# Substitutions in a nanobody against a Mobiluncus tail terminator

We began with a 120-residue nanobody that lay across a helix and neighbouring loops of its target, a tail terminator from Mobiluncus, or possibly one domain of it. Nothing was measured at the bench: all structures and all effects on binding were model predictions.

The target sequence: MGVFPDVVQMMVERISQLPDEPLVVKALPVDWREQLPVVHVTPGGGTQGFLERVTRINVDVYAAYPPAEGSESAEVLAERIHEFLVPGVGFSSCFETMEGFADEVECDPIPTTIPYQIDDVALVSATYHVTTRQQ

The starting nanobody: EVQLAESGGGLVEPGGSLRLSCAASGRTDSILTMGWGRQAPGKQRELVATINSEGKALYVDSVKGRFTISRDNAKNTVYLQMNSLKPEDTAVYYCNAYLQLNPNMFRRSWGQGTQVTVSS

Predicted complex (target, then binder):
Amino acid sequence: MGVFPDVVQMMVERISQLPDEPLVVKALPVDWREQLPVVHVTPGGGTQGFLERVTRINVDVYAAYPPAEGSESAEVLAERIHEFLVPGVGFSSCFETMEGFADEVECDPIPTTIPYQIDDVALVSATYHVTTRQQ
Amino acid sequence: EVQLAESGGGLVEPGGSLRLSCAASGRTDSILTMGWGRQAPGKQRELVATINSEGKALYVDSVKGRFTISRDNAKNTVYLQMNSLKPEDTAVYYCNAYLQLNPNMFRRSWGQGTQVTVSS
Repeated sequence: MGVFPDVVQMMVERISQLPDEPLVVKALPVDWREQLPVVHVTPGGGTQGFLERVTRINVDVYAAYPPAEGSESAEVLAERIHEFLVPGVGFSSCFETMEGFADEVECDPIPTTIPYQIDDVALVSATYHVTTRQQ
Repeated sequence: EVQLAESGGGLVEPGGSLRLSCAASGRTDSILTMGWGRQAPGKQRELVATINSEGKALYVDSVKGRFTISRDNAKNTVYLQMNSLKPEDTAVYYCNAYLQLNPNMFRRSWGQGTQVTVSS
């Protein structure tokens, strides 16, 4: 009997495969404002079907506002992550990591700038729905 | 901190073979996987192959069946055997290590790169 993979770990590993990859964390370190941009990956619950589990994964992108010279804004980085995780029509969103295989990734809500910025920091948040099976 | 030293690049004819090596030193206890990426002129760097300490390997589709990654845990060294090389494989190949800095923090470290050129 297989087990469901650790989807938070899967998404950390997947986002870390991005070209020019950002710092990816499961919890913000004390000095996170000094390490921008930072991508914070957290669980958001999910549903269990007969054969599959759909896990909600929050992806919060923190970046300097205004962007440092030569750096991406939070919005640009969040969209780059989105395109990597959920490619357009005609492309499969399935992927494999050392932690396991994901059958599908959907995004809802799409990357959205969160108001009330903190000390020259922009935040863009999205939730990804990751479908997995026991494996 | 982890230091990565690549070697084995060069010029080879189409259909030929090369073997890349990458030795890791320093804080090697933080390494979850080692692997190779490549960057062709005018393109973004892409991951090519990765391997964990148990020998599980993952490859990008364009190299499956032609490239083989392997690991010598005693030497903290990974190898990329590249067979049936095509001009499209021309790139700077970078060794990388995927690190767990603490239970909650992950980062990929890259080497300086070695040029692979496939041409007649």

Numbering runs sequentially along each chain, without an antibody scheme. The binder's CDR1 residue T33 and CDR2 residues T50, N52, K56 and L58 gathered around target M98. In CDR3, Y98 and R108 met the target helix, while N104, M105 and F106 followed the target loop from L23 to P29. Framework residues Q44, L47 and W110 reached target P19, Q17 and E21, respectively.

Each mutant was built on, and compared with, the best design so far, which we'll call the template. Substitutions always refer to the binder.

## I51→F and Y98→F

With I51→F in CDR2 and Y98→F in CDR3, predicted binding was greatly reduced. F98 kept the tyrosine's contacts with target E13 and S16 and added target M98. Position 51 still only grazed that methionine, but binder K56 and L58 lost it as L32 gained it. The bulky ring at 51 may have displaced CDR2.

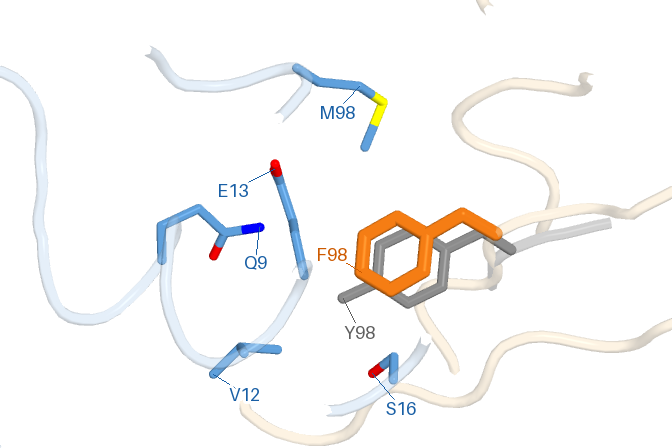
Y98→F beside target E13, S16 and M98, with the old side chain gray, the new one orange and target residues blue. Each close-up shows one of several predicted models, with close polar atoms joined by dashes; the description keeps to bonds found in a majority of the models.

## L58→P and Y98→R

The mutant carrying L58→P and Y98→R ranked far worse. Leucine had covered target E96, T97 and M98, and tyrosine had rested on the helix; now the binder could not be placed reliably. Proline may have distorted the backbone, or arginine may have replaced the ring poorly.

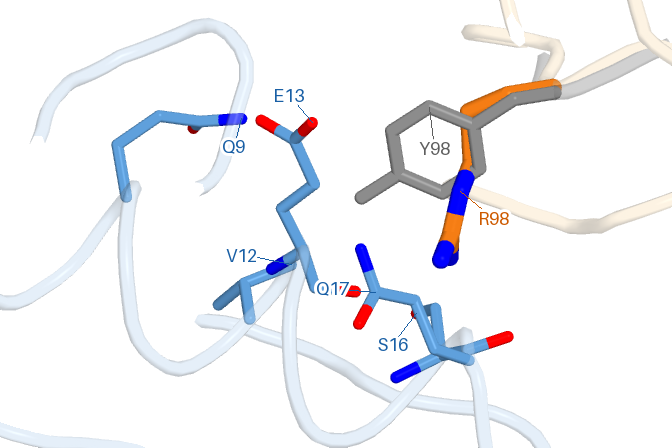
Y98→R, laid onto the template's pose, near target V12, E13 and S16.

## I51→V and N104→D

I51→V with N104→D left predicted binding essentially unchanged. Valine brushed target M98 as isoleucine had. Aspartate kept asparagine's contacts with target K26 and A27, including the hydrogen bond to K26. That bond joined backbone to backbone, so it needed no particular side-chain group.

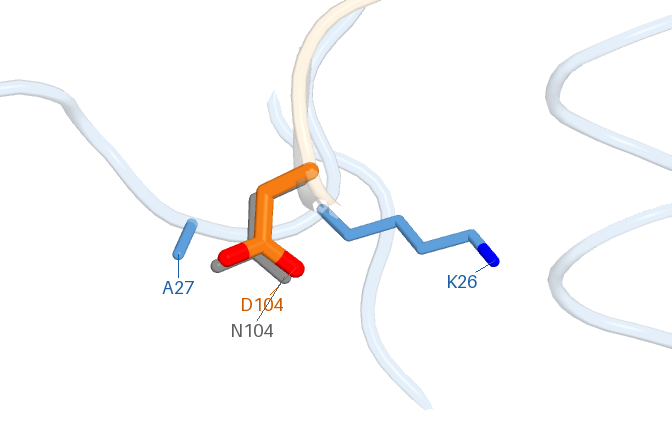
N104→D beside target K26 and A27.

## L58→D and R108→F

Combining L58→D and R108→F gave a much poorer predicted binder, with no dependable pose. Aspartate put a negative charge where leucine had touched target M98 and the acidic E96. Phenylalanine could not donate arginine's hydrogen bond to the backbone of target S16. Either could have been costly.

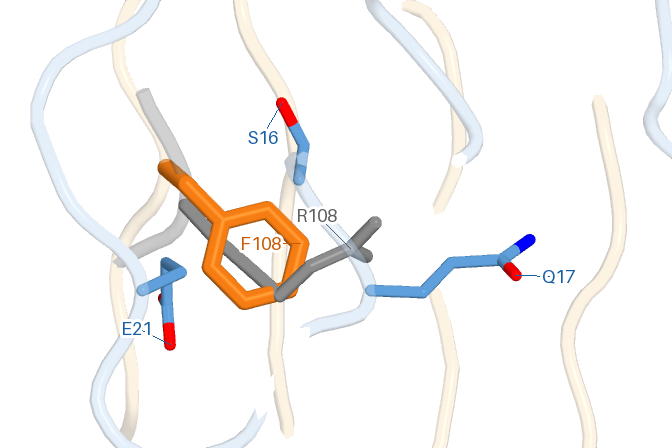
R108→F, overlaid on the template's pose, with target S16, Q17 and E21.

## Y98→H and R107→V

The CDR3 pair Y98→H and R107→V ranked about level with the template. Histidine preserved the packing against target E13 and S16 and added a hydrogen bond to S16, so a smaller, polar ring seemed acceptable. Position 107 remained peripheral, trading faint contact with target L23 and Q35 for faint contact with E21.

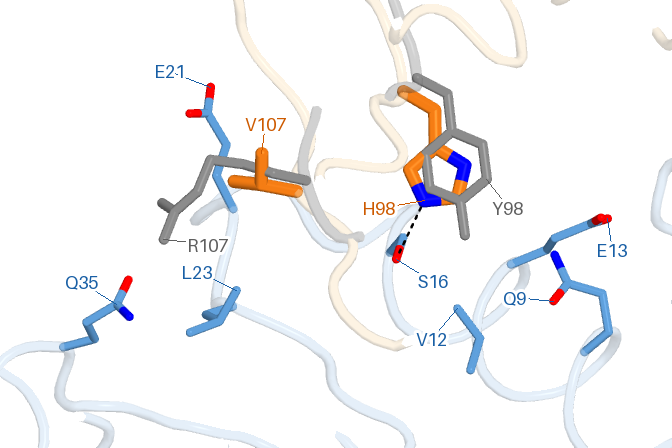
Y98→H and R107→V among target E13, S16, E21 and L23.

## L58→R and N104→L

L58→R and N104→L together were predicted to destabilize the complex severely. Arginine formed a salt bridge with target E96 but gave up T97, while leucine kept the backbone bond to target K26 but lost A27. Binder T33 and K56 also left target M98, and R108 left E21. The new charge pair apparently could not make up for the lost packing.

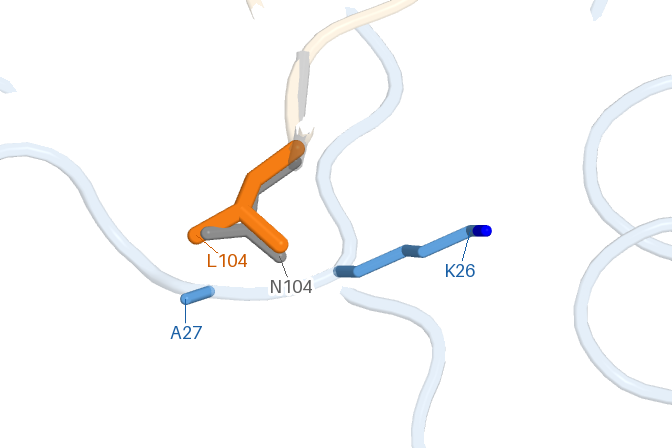
N104→L next to target K26 and A27.

## N104→T and F106→T

After N104→T and F106→T, predicted binding hardly moved. T104 retained the contacts with target K26 and A27. F106 had lain against target Q9, V12 and K26 and made a backbone hydrogen bond to V24, whereas threonine only skimmed the surface. The contacts did not explain why this loss cost so little.

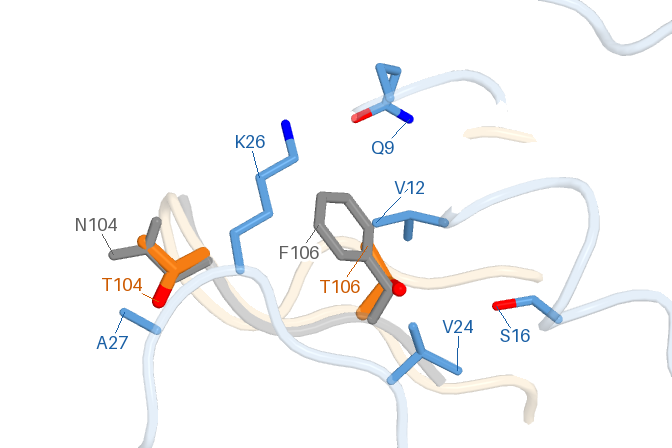
N104→T and F106→T with target Q9, V12, V24, K26 and A27.

## M105→Y and S109→H

M105→Y and S109→H, both in CDR3, improved predicted binding, and this mutant became the template. Tyrosine kept methionine's contacts with target V25 and P29 but dropped L23; position 109 had no lasting contact before or after.

Farther away, framework Q44 and R45 gained hydrogen bonds to target D20, while binder Y98 lost target E13, F106 lost its bond to V24, and R108 lost E21. The benefit may have come from this reseating of the binder.

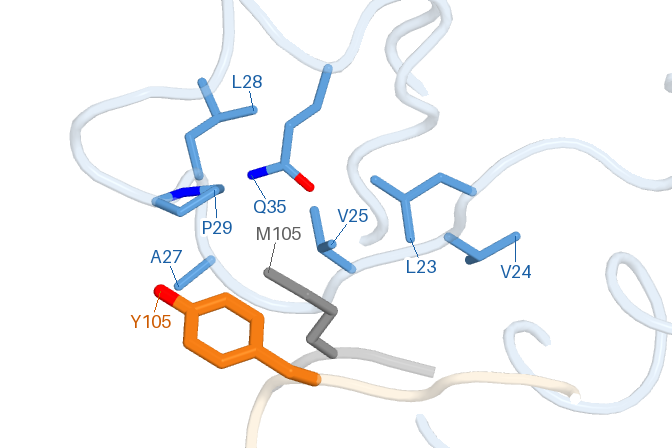
M105→Y beside target L23, V25 and P29.

## Q100→H and Y105→M

Q100→H with the reversion Y105→M made a poorer predicted binder. Histidine lost glutamine's glancing contact with target Q9. Methionine regained target L23, and binder R108 and W110 regained contacts with E21, but the framework bonds to target D20 vanished. Since H109 was still present, it was evidently not enough to hold that arrangement.

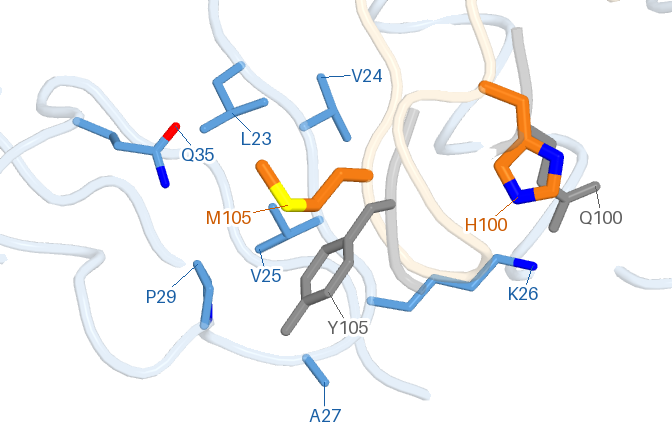
Y105→M and Q100→H near target L23, V25, K26 and P29.

## N52→M and N104→F

Introducing N52→M and N104→F sharply reduced predicted binding and left the pose uncertain. The asparagines had touched separate patches, N52 at target M98 and N104 at target K26 and A27. Larger hydrophobic side chains may have crowded either one.

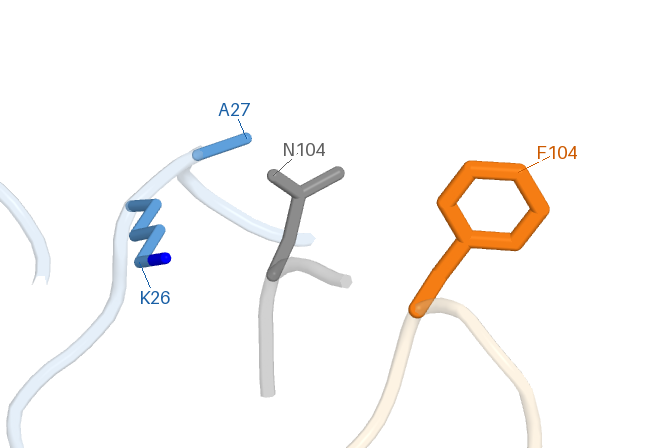
N104→F, superimposed on the template's pose, by target K26 and A27.

## Q100→Y and Y105→R

The Q100→Y, Y105→R mutant ranked far below the template, and no trustworthy pose emerged. Arginine brought a charge to where tyrosine had met nonpolar target V25 and P29, plausibly a poor match. The new ring at 100, where glutamine had just reached target Q9, could also have interfered.

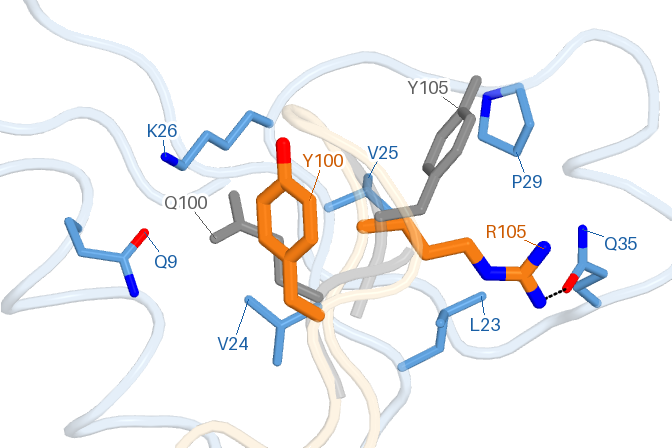
Y105→R and Q100→Y with target Q9, L23, V25 and P29.

## Y98→F and Y105→T

Y98→F and Y105→T were predicted to stabilize the complex, and both were carried forward. F98 touched target E13 as well as S16. Threonine exchanged target P29 for L23 and kept V25, its methyl group perhaps suiting these aliphatic neighbours. Binder F106 recovered its backbone bond to target V24, and R45 took over target P19 as Q44 withdrew from P19 and D20.

Y98→F had also appeared in the opening mutant, so suspicion for that result fell more heavily on I51→F.

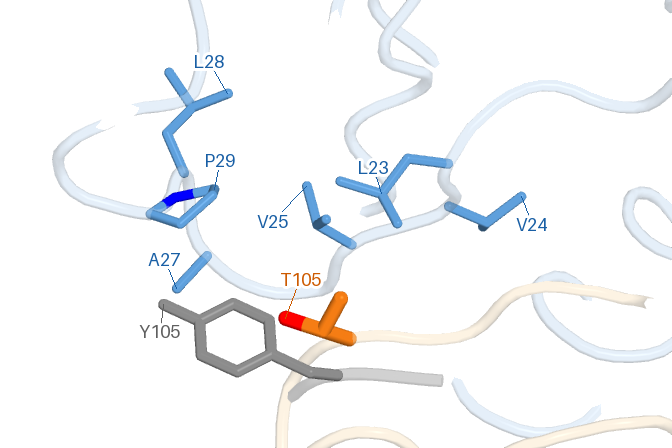
Y105→T beside target L23, V25 and P29.

## F98→Y and R108→K

Predicted binding was much reduced by F98→Y with R108→K. Tyrosine touched target E13 and S16 as phenylalanine had, and lysine kept the bond to the S16 backbone while adding contacts with target E21. These contacts did not account for the drop. Earlier templates had tolerated tyrosine, which hinted that arginine's broad guanidinium group mattered.

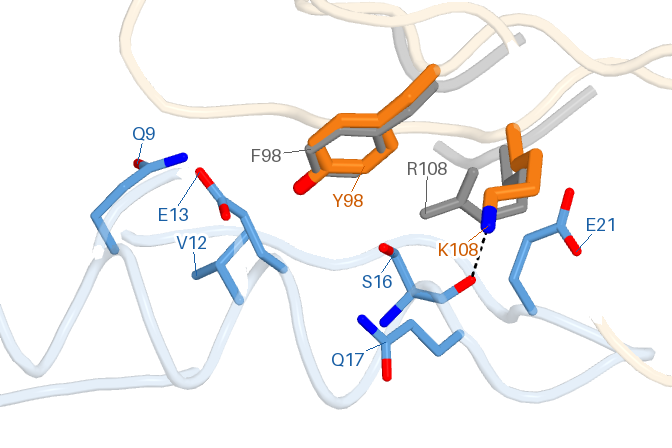
R108→K and F98→Y near target E13, S16, Q17 and E21.

## N52→S and L99→T

N52→S in CDR2 and L99→T in CDR3 produced a better predicted binder, which took over as template. Serine touched target M98 just as asparagine had, and neither residue at 99 contacted the target consistently. A smaller neighbour may have suited M98, or threonine may have favored the CDR3 conformation; the contacts offered no clear answer.

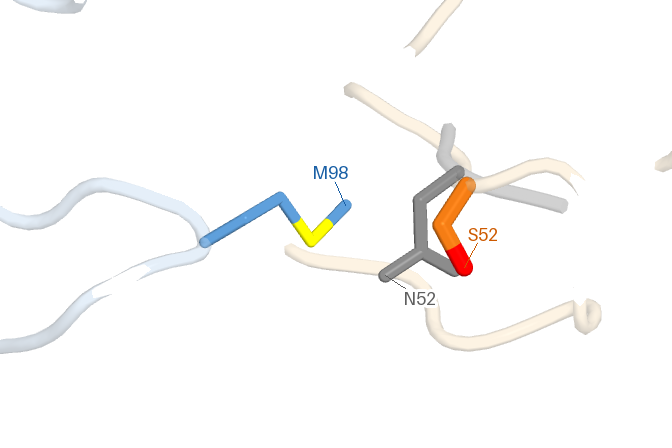
N52→S beside target M98.

## T105→W and R108→H

With T105→W and R108→H, the design ranked far worse. Tryptophan reached target V25 and P29 but left L23, much as tyrosine once had. In this template, R108 hydrogen-bonded to the backbones of target E13 and S16. The shorter histidine stayed against S16 and Q17 but made neither bond, a plausible cause of the decline. Binder T50 also lost target M98.

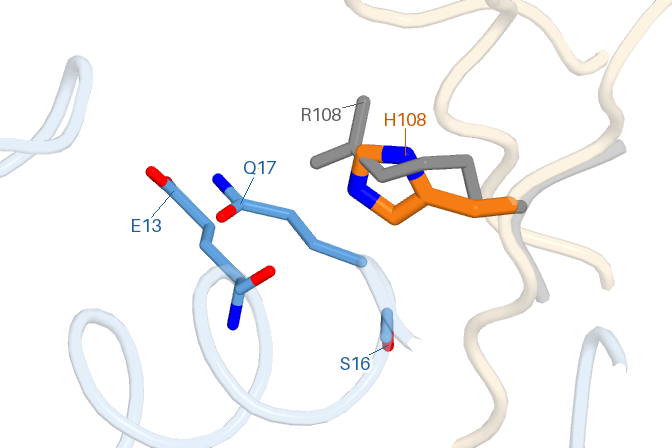
R108→H with target E13, S16 and Q17.

## S52→D and L58→V

The CDR2 substitutions S52→D and L58→V left predicted binding about the same. Aspartate made only slight contact with target M98, and valine retained E96 and M98 while losing T97. Framework Q44 picked up target F84. A smaller hydrophobic residue thus seemed adequate at 58, though the template stayed as it was.

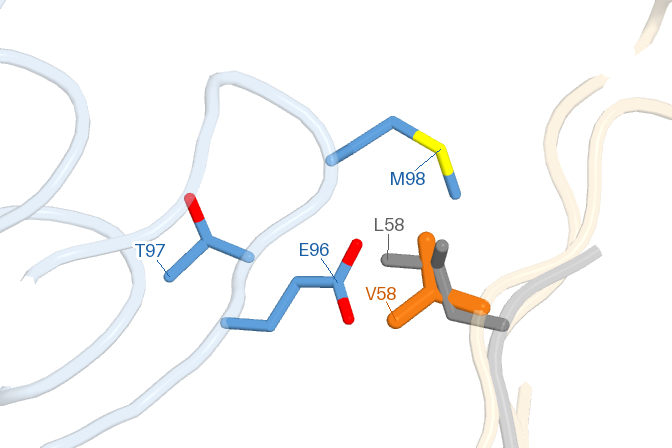
L58→V beside target E96, T97 and M98.

## N104→S and R108→K

N104→S plus R108→K was predicted to destabilize the complex strongly. Serine preserved the contacts with target K26 and A27. Lysine kept the bond to target S16 but lost E13 and Q17, turning toward E21, which binder W110 then lost. As the substitution shared by two much poorer predicted binders, R108→K was the likelier cause, although it was never tried alone.

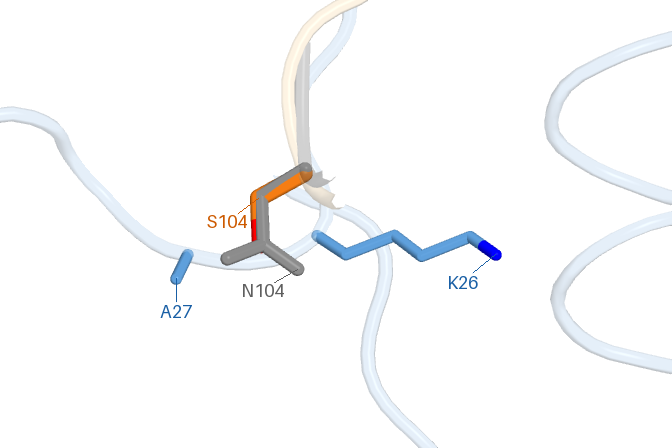
N104→S next to target K26 and A27.

## L58→V and L101→D

Pairing L58→V with L101→D in CDR3 greatly reduced predicted binding. Valine again lost target T97, and binder K56 gained a hydrogen bond to the backbone of target M98. L101 had only brushed target L23, and aspartate made no stable contact. Because V58 had been tolerated alongside D52, the charge at 101 was the stronger suspect, perhaps through an effect on CDR3's shape.

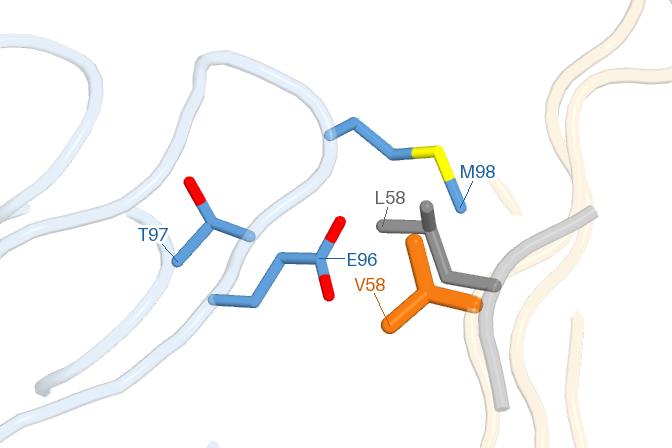
L58→V with target E96, T97 and M98.

## The final design and what the target wants

The best design was the template that emerged from N52→S and L99→T. It also carried Y98→F, M105→T and S109→H, ranked far better than the start, and had a confidently predicted interface.

Its sequence: EVQLAESGGGLVEPGGSLRLSCAASGRTDSILTMGWGRQAPGKQRELVATISSEGKALYVDSVKGRFTISRDNAKNTVYLQMNSLKPEDTAVYYCNAFTQLNPNTFRRHWGQGTQVTVSS

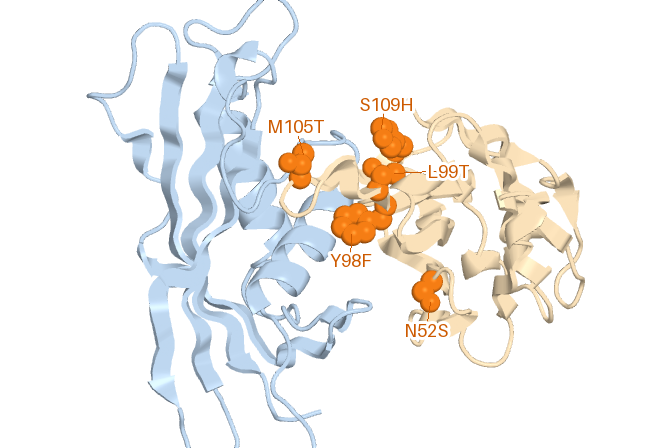
The final complex, with the target pale blue, the binder pale orange and side chains that differ from the start as orange spheres.

Substitutions came in pairs, so preferences at single positions remained inferences. At the target helix, the predictions favored a ring at binder position 98, finally phenylalanine against V12, E13 and S16. They also favored arginine at 108, bonding to the helix backbone; every mutant that replaced it ranked far worse. Framework R45, L47 and W110 extended this patch over target Q17 to E21.

Along the target loop, they favored backbone hydrogen bonds from binder 104 and 106 to K26 and V24. Position 104 accepted compact polar residues such as asparagine, aspartate and threonine. At 105, threonine or tyrosine supplied nonpolar contact with target V25. F106 stayed throughout, though a mutant with threonine there ranked similarly.

Around target M98, they favored keeping the cluster of binder T33, T50, K56, a small residue at 52, and leucine, or possibly valine, at 58.

On this evidence, the predictions argued against bulky replacements at 51, 52 and 104, proline or charge at 58, arginine at 98 or 105, and aspartate at 101. Above all, they favored preserving R108 and the packing around target M98 over adding an isolated salt bridge or hydrogen bond.